The target is the type IV pilus biogenesis protein PilP from Xanthomonadales.

Target sequence: MRCFSFSLLWLFSLPLAAQPATHPCAAVAVPAERLACYDQAFPPPPEVHEAANERARADFGFDQPRESLRNPGQAVEQADPQGIESTVIRVDHGRNGRSFNLENGQVWTQTDARSGGQVQPGDSVQVRKAILAGYQLVTPNGVVLRVRRTR

Starting minibinder sequence: SYYYYEQFYYFKETVLQILEDILLELMKKREENGPDDEELDRLIDIFLTISISIKEYLDKKEDELDDQ

Modelled complex:
Amino acid sequence: MRCFSFSLLWLFSLPLAAQPATHPCAAVAVPAERLACYDQAFPPPPEVHEAANERARADFGFDQPRESLRNPGQAVEQADPQGIESTVIRVDHGRNGRSFNLENGQVWTQTDARSGGQVQPGDSVQVRKAILAGYQLVTPNGVVLRVRRTR
Amino acid sequence: SYYYYEQFYYFKETVLQILEDILLELMKKREENGPDDEELDRLIDIFLTISISIKEYLDKKEDELDDQ
Repeated sequence: MRCFSFSLLWLFSLPLAAQPATHPCAAVAVPAERLACYDQAFPPPPEVHEAANERARADFGFDQPRESLRNPGQAVEQADPQGIESTVIRVDHGRNGRSFNLENGQVWTQTDARSGGQVQPGDSVQVRKAILAGYQLVTPNGVVLRVRRTR
Repeated sequence: SYYYYEQFYYFKETVLQILEDILLELMKKREENGPDDEELDRLIDIFLTISISIKEYLDKKEDELDDQ
């Protein structure tokens, strides 16, 4: 007569490593410090920085008060370009000055009454942050125009 | 406190815009007068120095409000 004694012993074979797996970073209470901890442990790939740079260039000229930064780690994702370069595809003349339609999809409109600084379709222009405030478009012949982003 | 931060941000931007407009008029005058106007060069240098100090002060005050 062969015994059936083995079924109950299998119920007591507990896995030795049944502890929950928690990363040390998960214990960091401050969210921004927790994110920084994880980013150091698992560095973001280069394409995260490239995407931040591209987003910053697309938003160049739309200055607003910062939304409250709830996580200091979010500042790492904020690229802050000092300028862009693009080709002019169209120049519109209005009563307040010229509007420059750029190949990158941006539209910049003069905020000064300067009529100098010739710009034609096909010209390469630089738009940059001014020293104190606002934006400047630099024409191919080096004339500086005051501009604001309108699109 | 975000309401006060926003009011301060627009105040700062307004002040710095006025200073930038003045700076650009001085630079335009500099271009018209040529490199031999030493009095204008001194004025521009003084104005720029003061304006950068104002900007740094206003940026610092803005940062203090953002930290609250």

All structures and outcomes here are computed predictions about the binding interface, not measurements.

Q: True or false: the swap Y10->F weakens the binder's predicted hold on PilP.

A: True, and by a wide margin. The binder's Y10, in helix 1, rests against the target's P65, whereas the variant cannot be placed on the target with confidence. Only a hydroxyl is removed, and the proline contact does not explain so large an effect. The starting design remains the reference, the best design so far, on which each round builds.

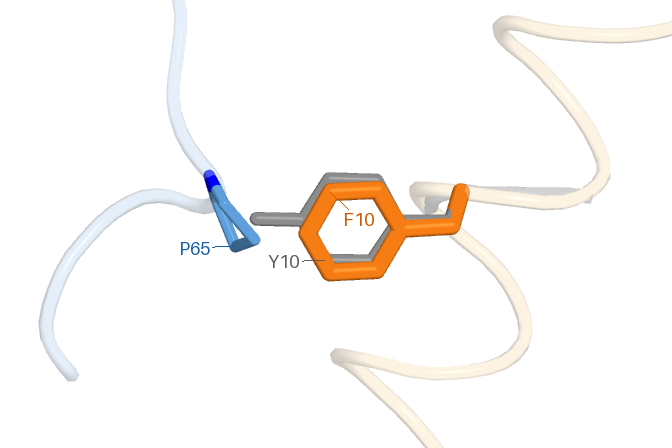
Y10->F beside the target's P65, with the variant laid onto the earlier pose; the old side chain is gray, the new one orange and the target's residues blue. Here and below, any dashes link polar atoms that lie close in one sampled model; the text counts only contacts that most of the models share.

Q: Would a variant with E13->N and L16->V be a stronger or a weaker candidate for binding?

A: Weaker, the prediction suggests, so both swaps are dropped. In helix 1 of the reference, E13 grazes the target's A133 and L16 lies against its L132. The variant has no reliable pose. The shorter valine may fall short of L132, but the swaps cannot be judged separately.

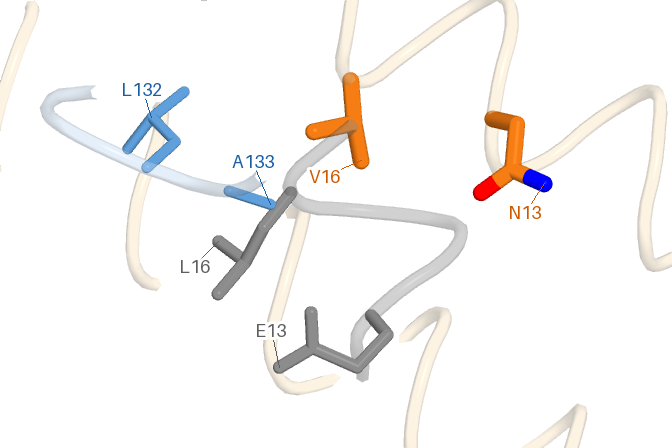
L16->V and E13->N near the target's L132 and A133.

Q: Hypothetically, would Q17->Y make this design worse at binding or better?

A: Better, as modelled, and it becomes the reference. The glutamine in helix 1 only brushes the target's A133, G134 and R146. Tyrosine settles against G134 and R146 and hydrogen-bonds to the target's T111. Its broad ring plausibly covers the surface that glycine, having no side chain, leaves open.

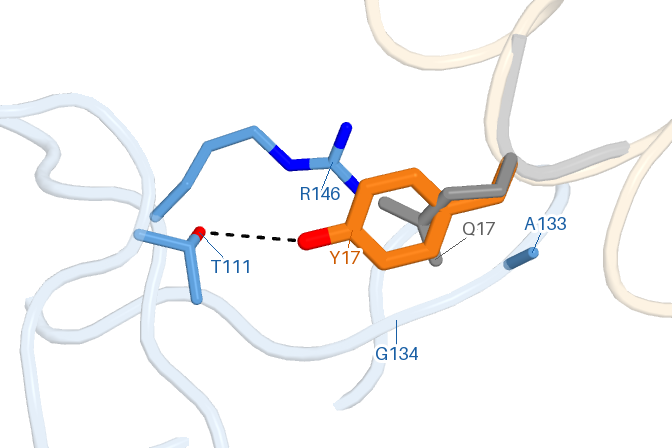
Q17->Y among the target's T111, A133, G134 and R146.

Q: Is E20->K together with S51->A likely to harm binding?

A: Yes, severe harm is predicted, and the reference stands. The binder's E20 touches the target's A130, L132 and R146 and hydrogen-bonds to the backbone of I131, L132 and A133. S51, in helix 2, also meets L132. The variant finds no convincing placement. Lysine cannot accept hydrogen bonds and brings positive charge near R146, a plausible cause, although S51->A may contribute.

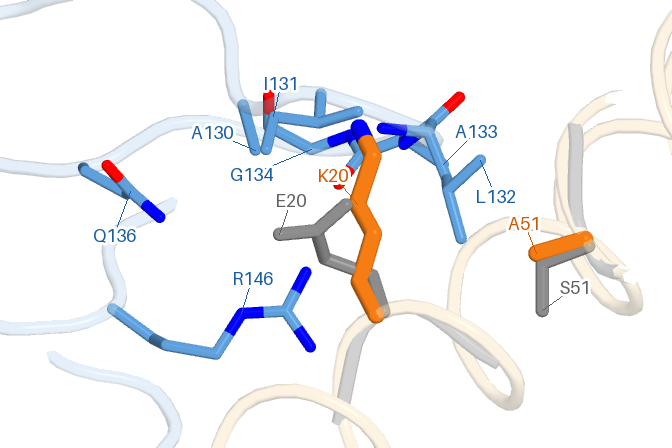
E20->K and S51->A laid onto the earlier pose, with the target's A130 to G134, Q136 and R146.

Q: True or false: E6->K with I52->L makes the design a weaker binder.

A: False; predicted binding strengthens, and both swaps join the reference. In helix 1, K6 lies against the target's P65, which E6 only skimmed. In helix 2, L52 likewise firms up a faint contact with the target's L132. The binder's Y2 gains contact with the target's S68, while its D66 stops packing against the target's R66. Closer nonpolar fit at either swapped position could explain the gain.

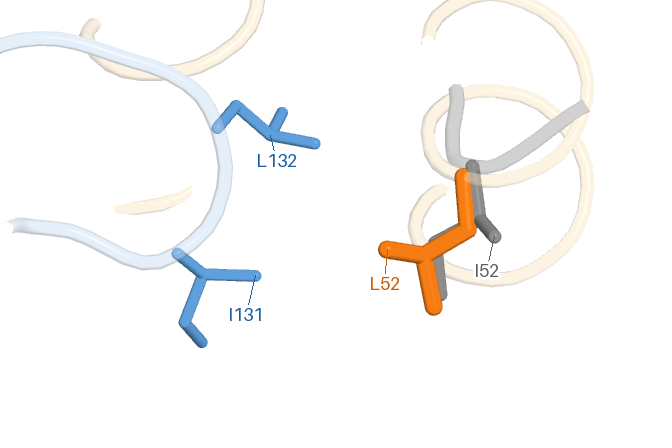
I52->L beside the target's I131 and L132.

Q: Would combining Y9->W, E20->Q, L24->M and D66->A give a stronger or a weaker candidate?

A: Stronger, by prediction, and this becomes the reference. W9 gives up tyrosine's hydrogen bond to the target's Q64 backbone but spreads across its D63, Q64 and P65. Q20 keeps the bonds to the target's L132 and A133 backbone, losing that to I131. M24 reaches the target's R146, where leucine had only grazed Q136 and V144. In helix 2, A66 trades salt bridges with the target's R66 and R70 for a hydrogen bond between its own backbone and that of R70.

Elsewhere, the binder's Y2 and Y5 gain contact with the target's L69, and Y2 bonds to the E67 backbone, while the binder's Y17 lets go of T111 and R146. With so much changing, no single swap can take the credit.

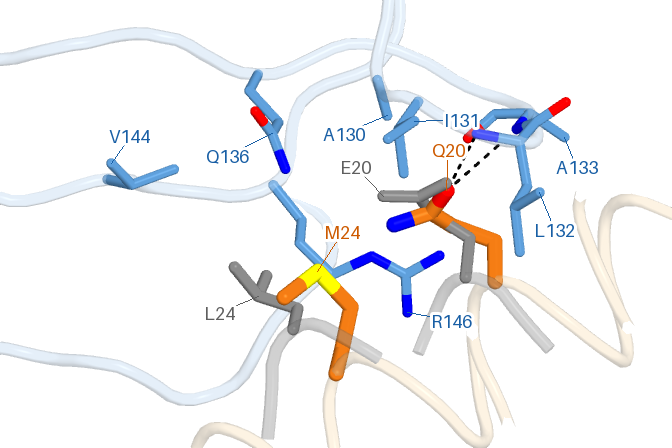
E20->Q and L24->M with the target's A130 to A133, Q136, V144 and R146.

Q: Hypothetically, would D67->N leave binding worse or better?

A: Neither, as computed, so the reference keeps D67. This residue in the binder's tail forms a salt bridge with the target's R70, and asparagine replaces it with a hydrogen bond. A neutral polar partner seems to serve about as well as a charged one.

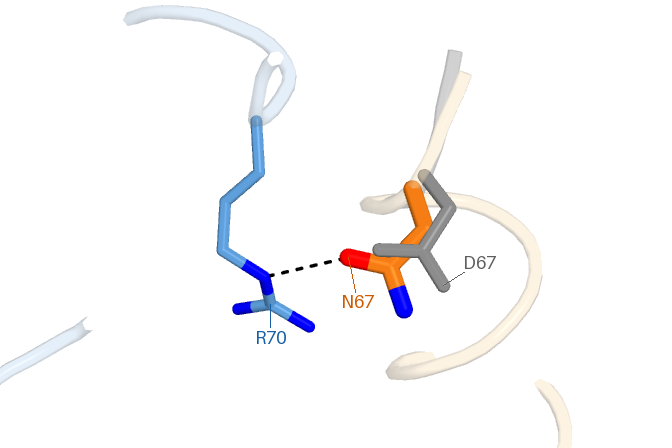
D67->N beside the target's R70.

Q: Is pairing Y17->F with S51->Y likely to be harmful to binding?

A: Yes, it is predicted to be very harmful, and neither swap is kept. The binder's Y17 covers the target's A133 and G134, and its S51 sits against L132; the variant's pose is uncertain. A bulky tyrosine may crowd L132 where serine fits, or the lost hydroxyl at position 17 may matter.

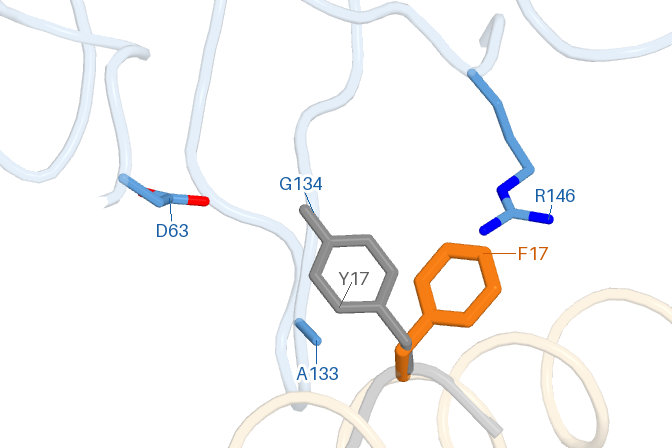
Y17->F laid onto the earlier pose, with the target's D63, A133, G134 and R146.

Q: True or false: Y10->L, L16->F, D21->N and Q68->L together weaken binding.

A: True; modelled binding is far weaker, and the reference is unchanged. The binder's D21 loses its salt bridge with the target's R146, and position 68 loses its hold on the target's L69 and R70. The light contacts of the binder's Y10 and L16 vanish too. The pose shifts, taking the binder's Y2 and Y5 off L69, so any one loss could be cause or consequence.

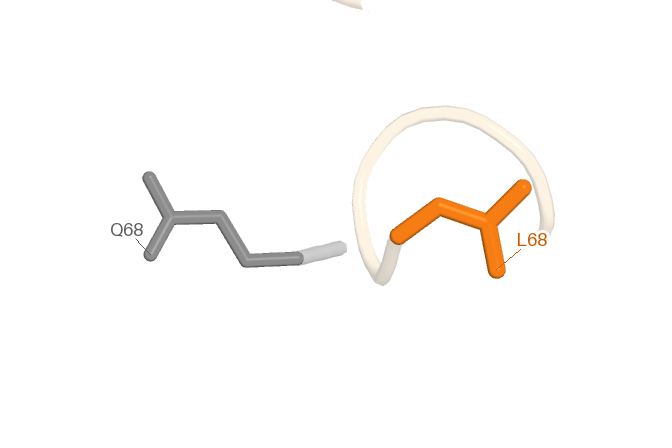
Q68->L with the old binder laid onto the new pose and no target residue near enough to draw.

Q: Would the L19->A and D63->E variant be a stronger or a weaker candidate?

A: Neither; it is predicted to be equivalent and is not adopted. Binder position 19 hardly reaches the target's L132 with either side chain. At binder position 63, in helix 2, glutamate preserves aspartate's salt bridge and hydrogen bond with the target's R70. The flexible arginine can probably accommodate either length of acid.

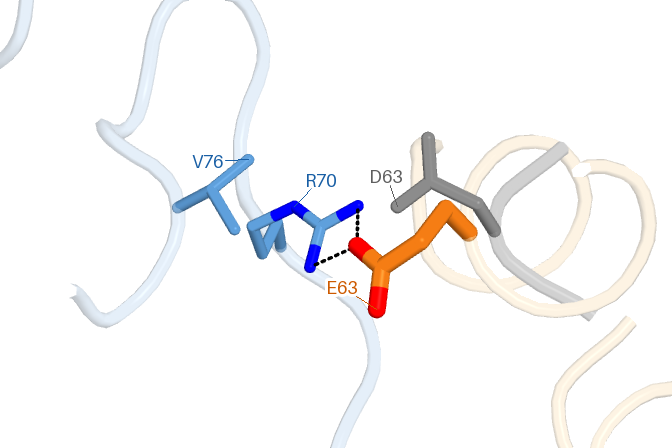
The binder's D63->E with the target's R70 and V76.

Q: Suppose the swap is D67->T: would binding be worse or better?

A: About the same in the prediction, so the reference stays. Threonine gives up the salt bridge to the target's R70 and only skims its E33 and P72. Meanwhile, the binder's E62 and D63 form salt bridges with the target's R66, which may compensate. Again, the charge at position 67 looks dispensable.

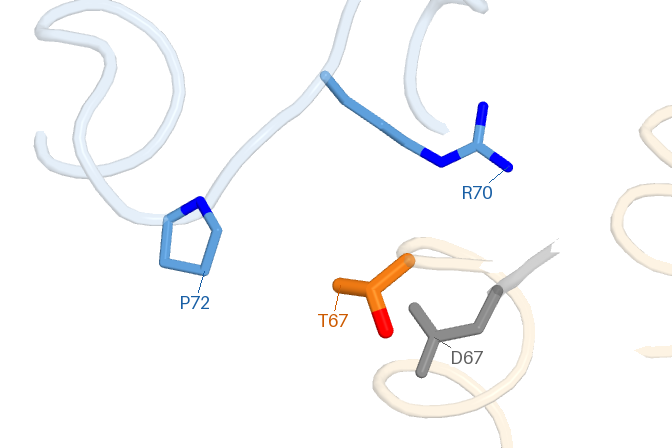
D67->T near the target's R70 and P72.

Q: Are K6->Y, W9->I, L65->V and Q68->T together likely to harm binding?

A: Yes, the expected loss is large, and all are discarded. In the reference, K6 and W9 share the target's P65, Q68 holds its L69 and R70, and L65 brushes L69. The variant shifts, and none of the new residues keeps a stable contact. Losing the broad ring at position 9 is one possible cause, but this round does not isolate it.

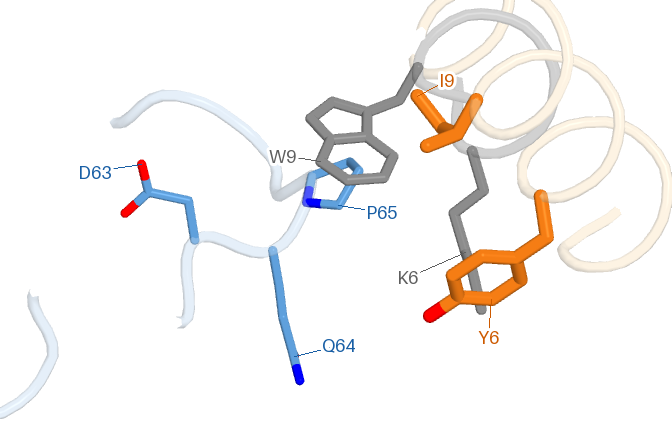
W9->I and K6->Y with the target's D63, Q64 and P65.

Q: True or false: Q20->V with L65->M makes a weaker binder.

A: True, it is predicted to be weaker and is set aside. V20 still touches the target's L132 and A133, but its hydrocarbon side chain cannot hydrogen-bond to their backbone. M65 loses leucine's faint contact with the target's L69, from which the binder's Y2 and Y5 also separate. The missing hydrogen bonds are a likely cause, though the swap at 65 may share the blame.

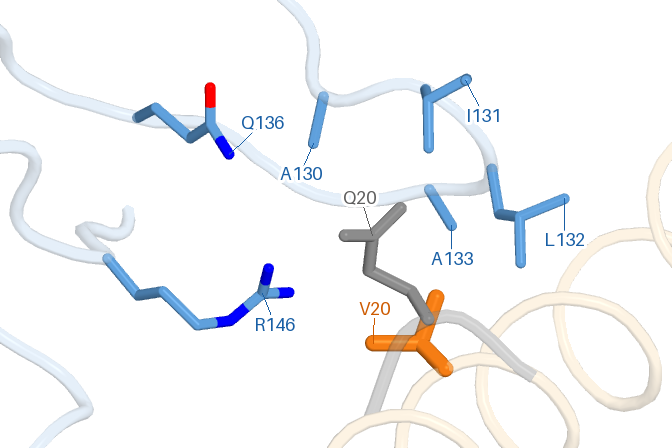
Q20->V with the target's A130 to A133, Q136 and R146.

Q: Would W9->T alone give a stronger or a weaker candidate?

A: Much weaker, by prediction, so W9 stays. Tryptophan spans the target's D63, Q64 and P65, whereas threonine makes no lasting contact. The binder shifts: its Y2 loses hydrogen bonds to the target's R66 and E67 backbone, and its K12 comes near the like-charged R66. This single swap suggests that a large ring against the loop helps hold the whole pose in place.

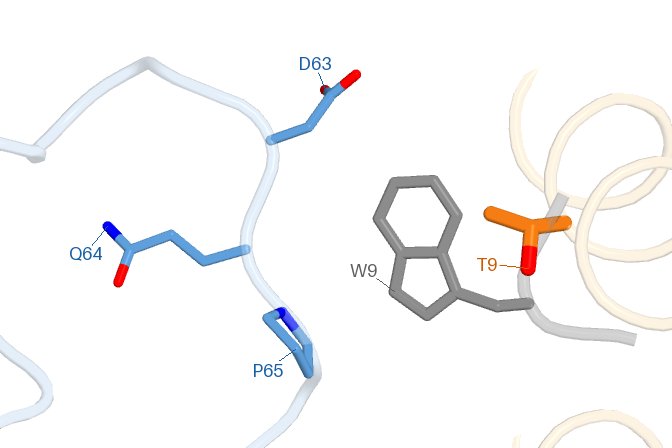
W9->T beside the target's D63, Q64 and P65.

Q: Hypothetically, would S51->G with S53->K make binding worse or better?

A: Neither, as modelled, and the reference is retained. In helix 2, glycine loosens serine's contact with the target's L132, while position 53 has no consistent target partner before or after. The S51 side chain thus seems expendable, which points toward E20->K as the main problem in the round that included S51->A.

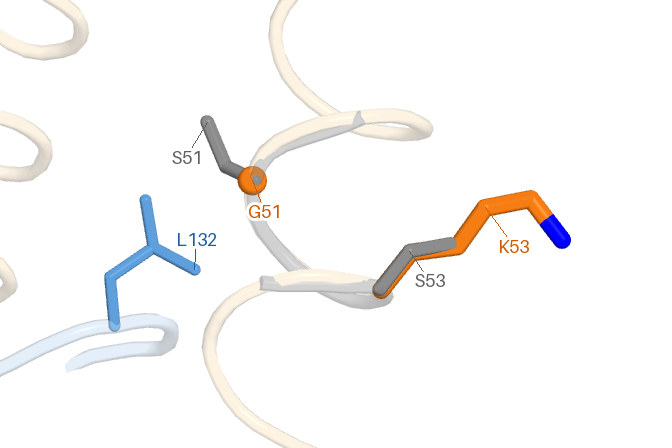
S51->G and S53->K with the target's L132.

Q: Is Q20->E likely to be harmful to binding?

A: No, it is predicted to be neutral, and Q20 remains. Both side chains lie against the target's A130, L132 and A133 and bond to the L132 and A133 backbone. Accepting hydrogen bonds appears to matter more here than charge, so E20->Q probably did not drive the earlier gain.

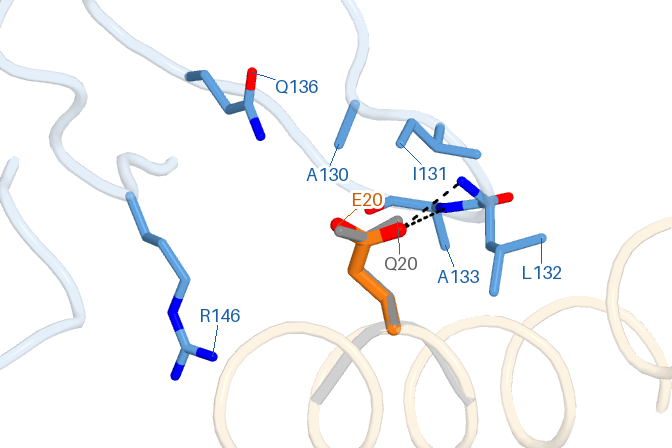
Q20->E with the target's A130 to A133, Q136 and R146.

Q: True or false: W9->L, Y17->A, D21->W and L52->I together weaken binding.

A: True; predicted binding falls sharply, and none is carried forward. The pose shifts, and L9 loses the target's D63 to P65 stretch. A17 only grazes the target's A133, W21 replaces the R146 salt bridge with a glancing touch, and I52 retains little of leucine's packing on I131 and L132. The result fits a need for an aromatic residue at position 9, but any of the swaps could contribute.

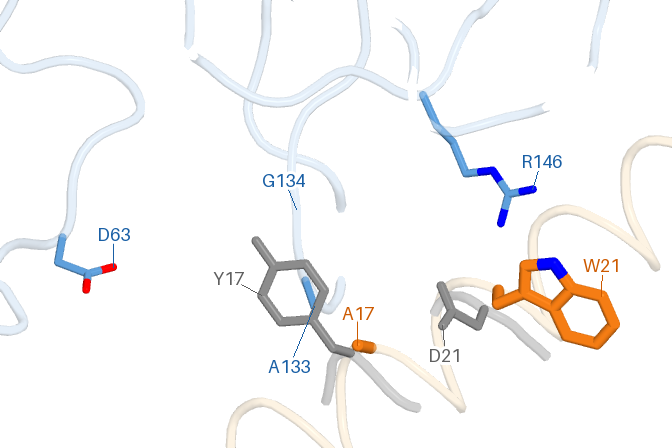
Y17->A and D21->W with the target's D63, A133, G134 and R146.

The best design overall comes from the sixth round and carries E6->K, Y9->W, Q17->Y, E20->Q, L24->M, I52->L and D66->A. It is predicted to bind far better than the start, with a confidently modelled interface.

Final sequence: SYYYYKQFWYFKETVLYILQDILMELMKKREENGPDDEELDRLIDIFLTISLSIKEYLDKKEDELADQ

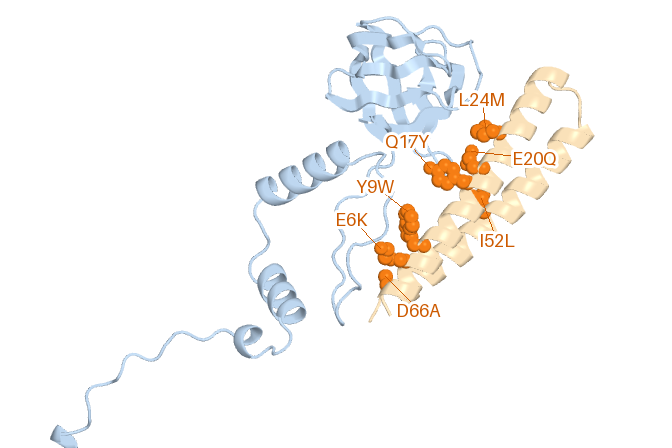
The final complex, with the target pale blue, the binder pale orange and side chains that differ from the start as orange spheres.

The predictions favor a binder that grips two loop stretches of PilP. Along the target's D63 to R70, they favor a large aromatic residue at binder position 9, with Y2 and Y5 bonding to the target's backbone and K6 lying on P65. Tyrosine is preferred to phenylalanine at position 10, for unclear reasons. Facing the target's R70, either acid serves at binder position 63, and position 67 needs no charge.

Along the target's A130 to G134, they favor tyrosine at binder position 17 and a hydrogen-bond acceptor, glutamine or glutamate, at 20. The binder's L52 against I131 and L132, and its D21 and M24 against R146, also appear suitable, though these positions change only alongside others. The predictions argue most clearly against shrinking position 9 or removing the Y10 hydroxyl and, on the less direct evidence of combined swaps, against lysine or valine at 20 and a bulky residue at 51.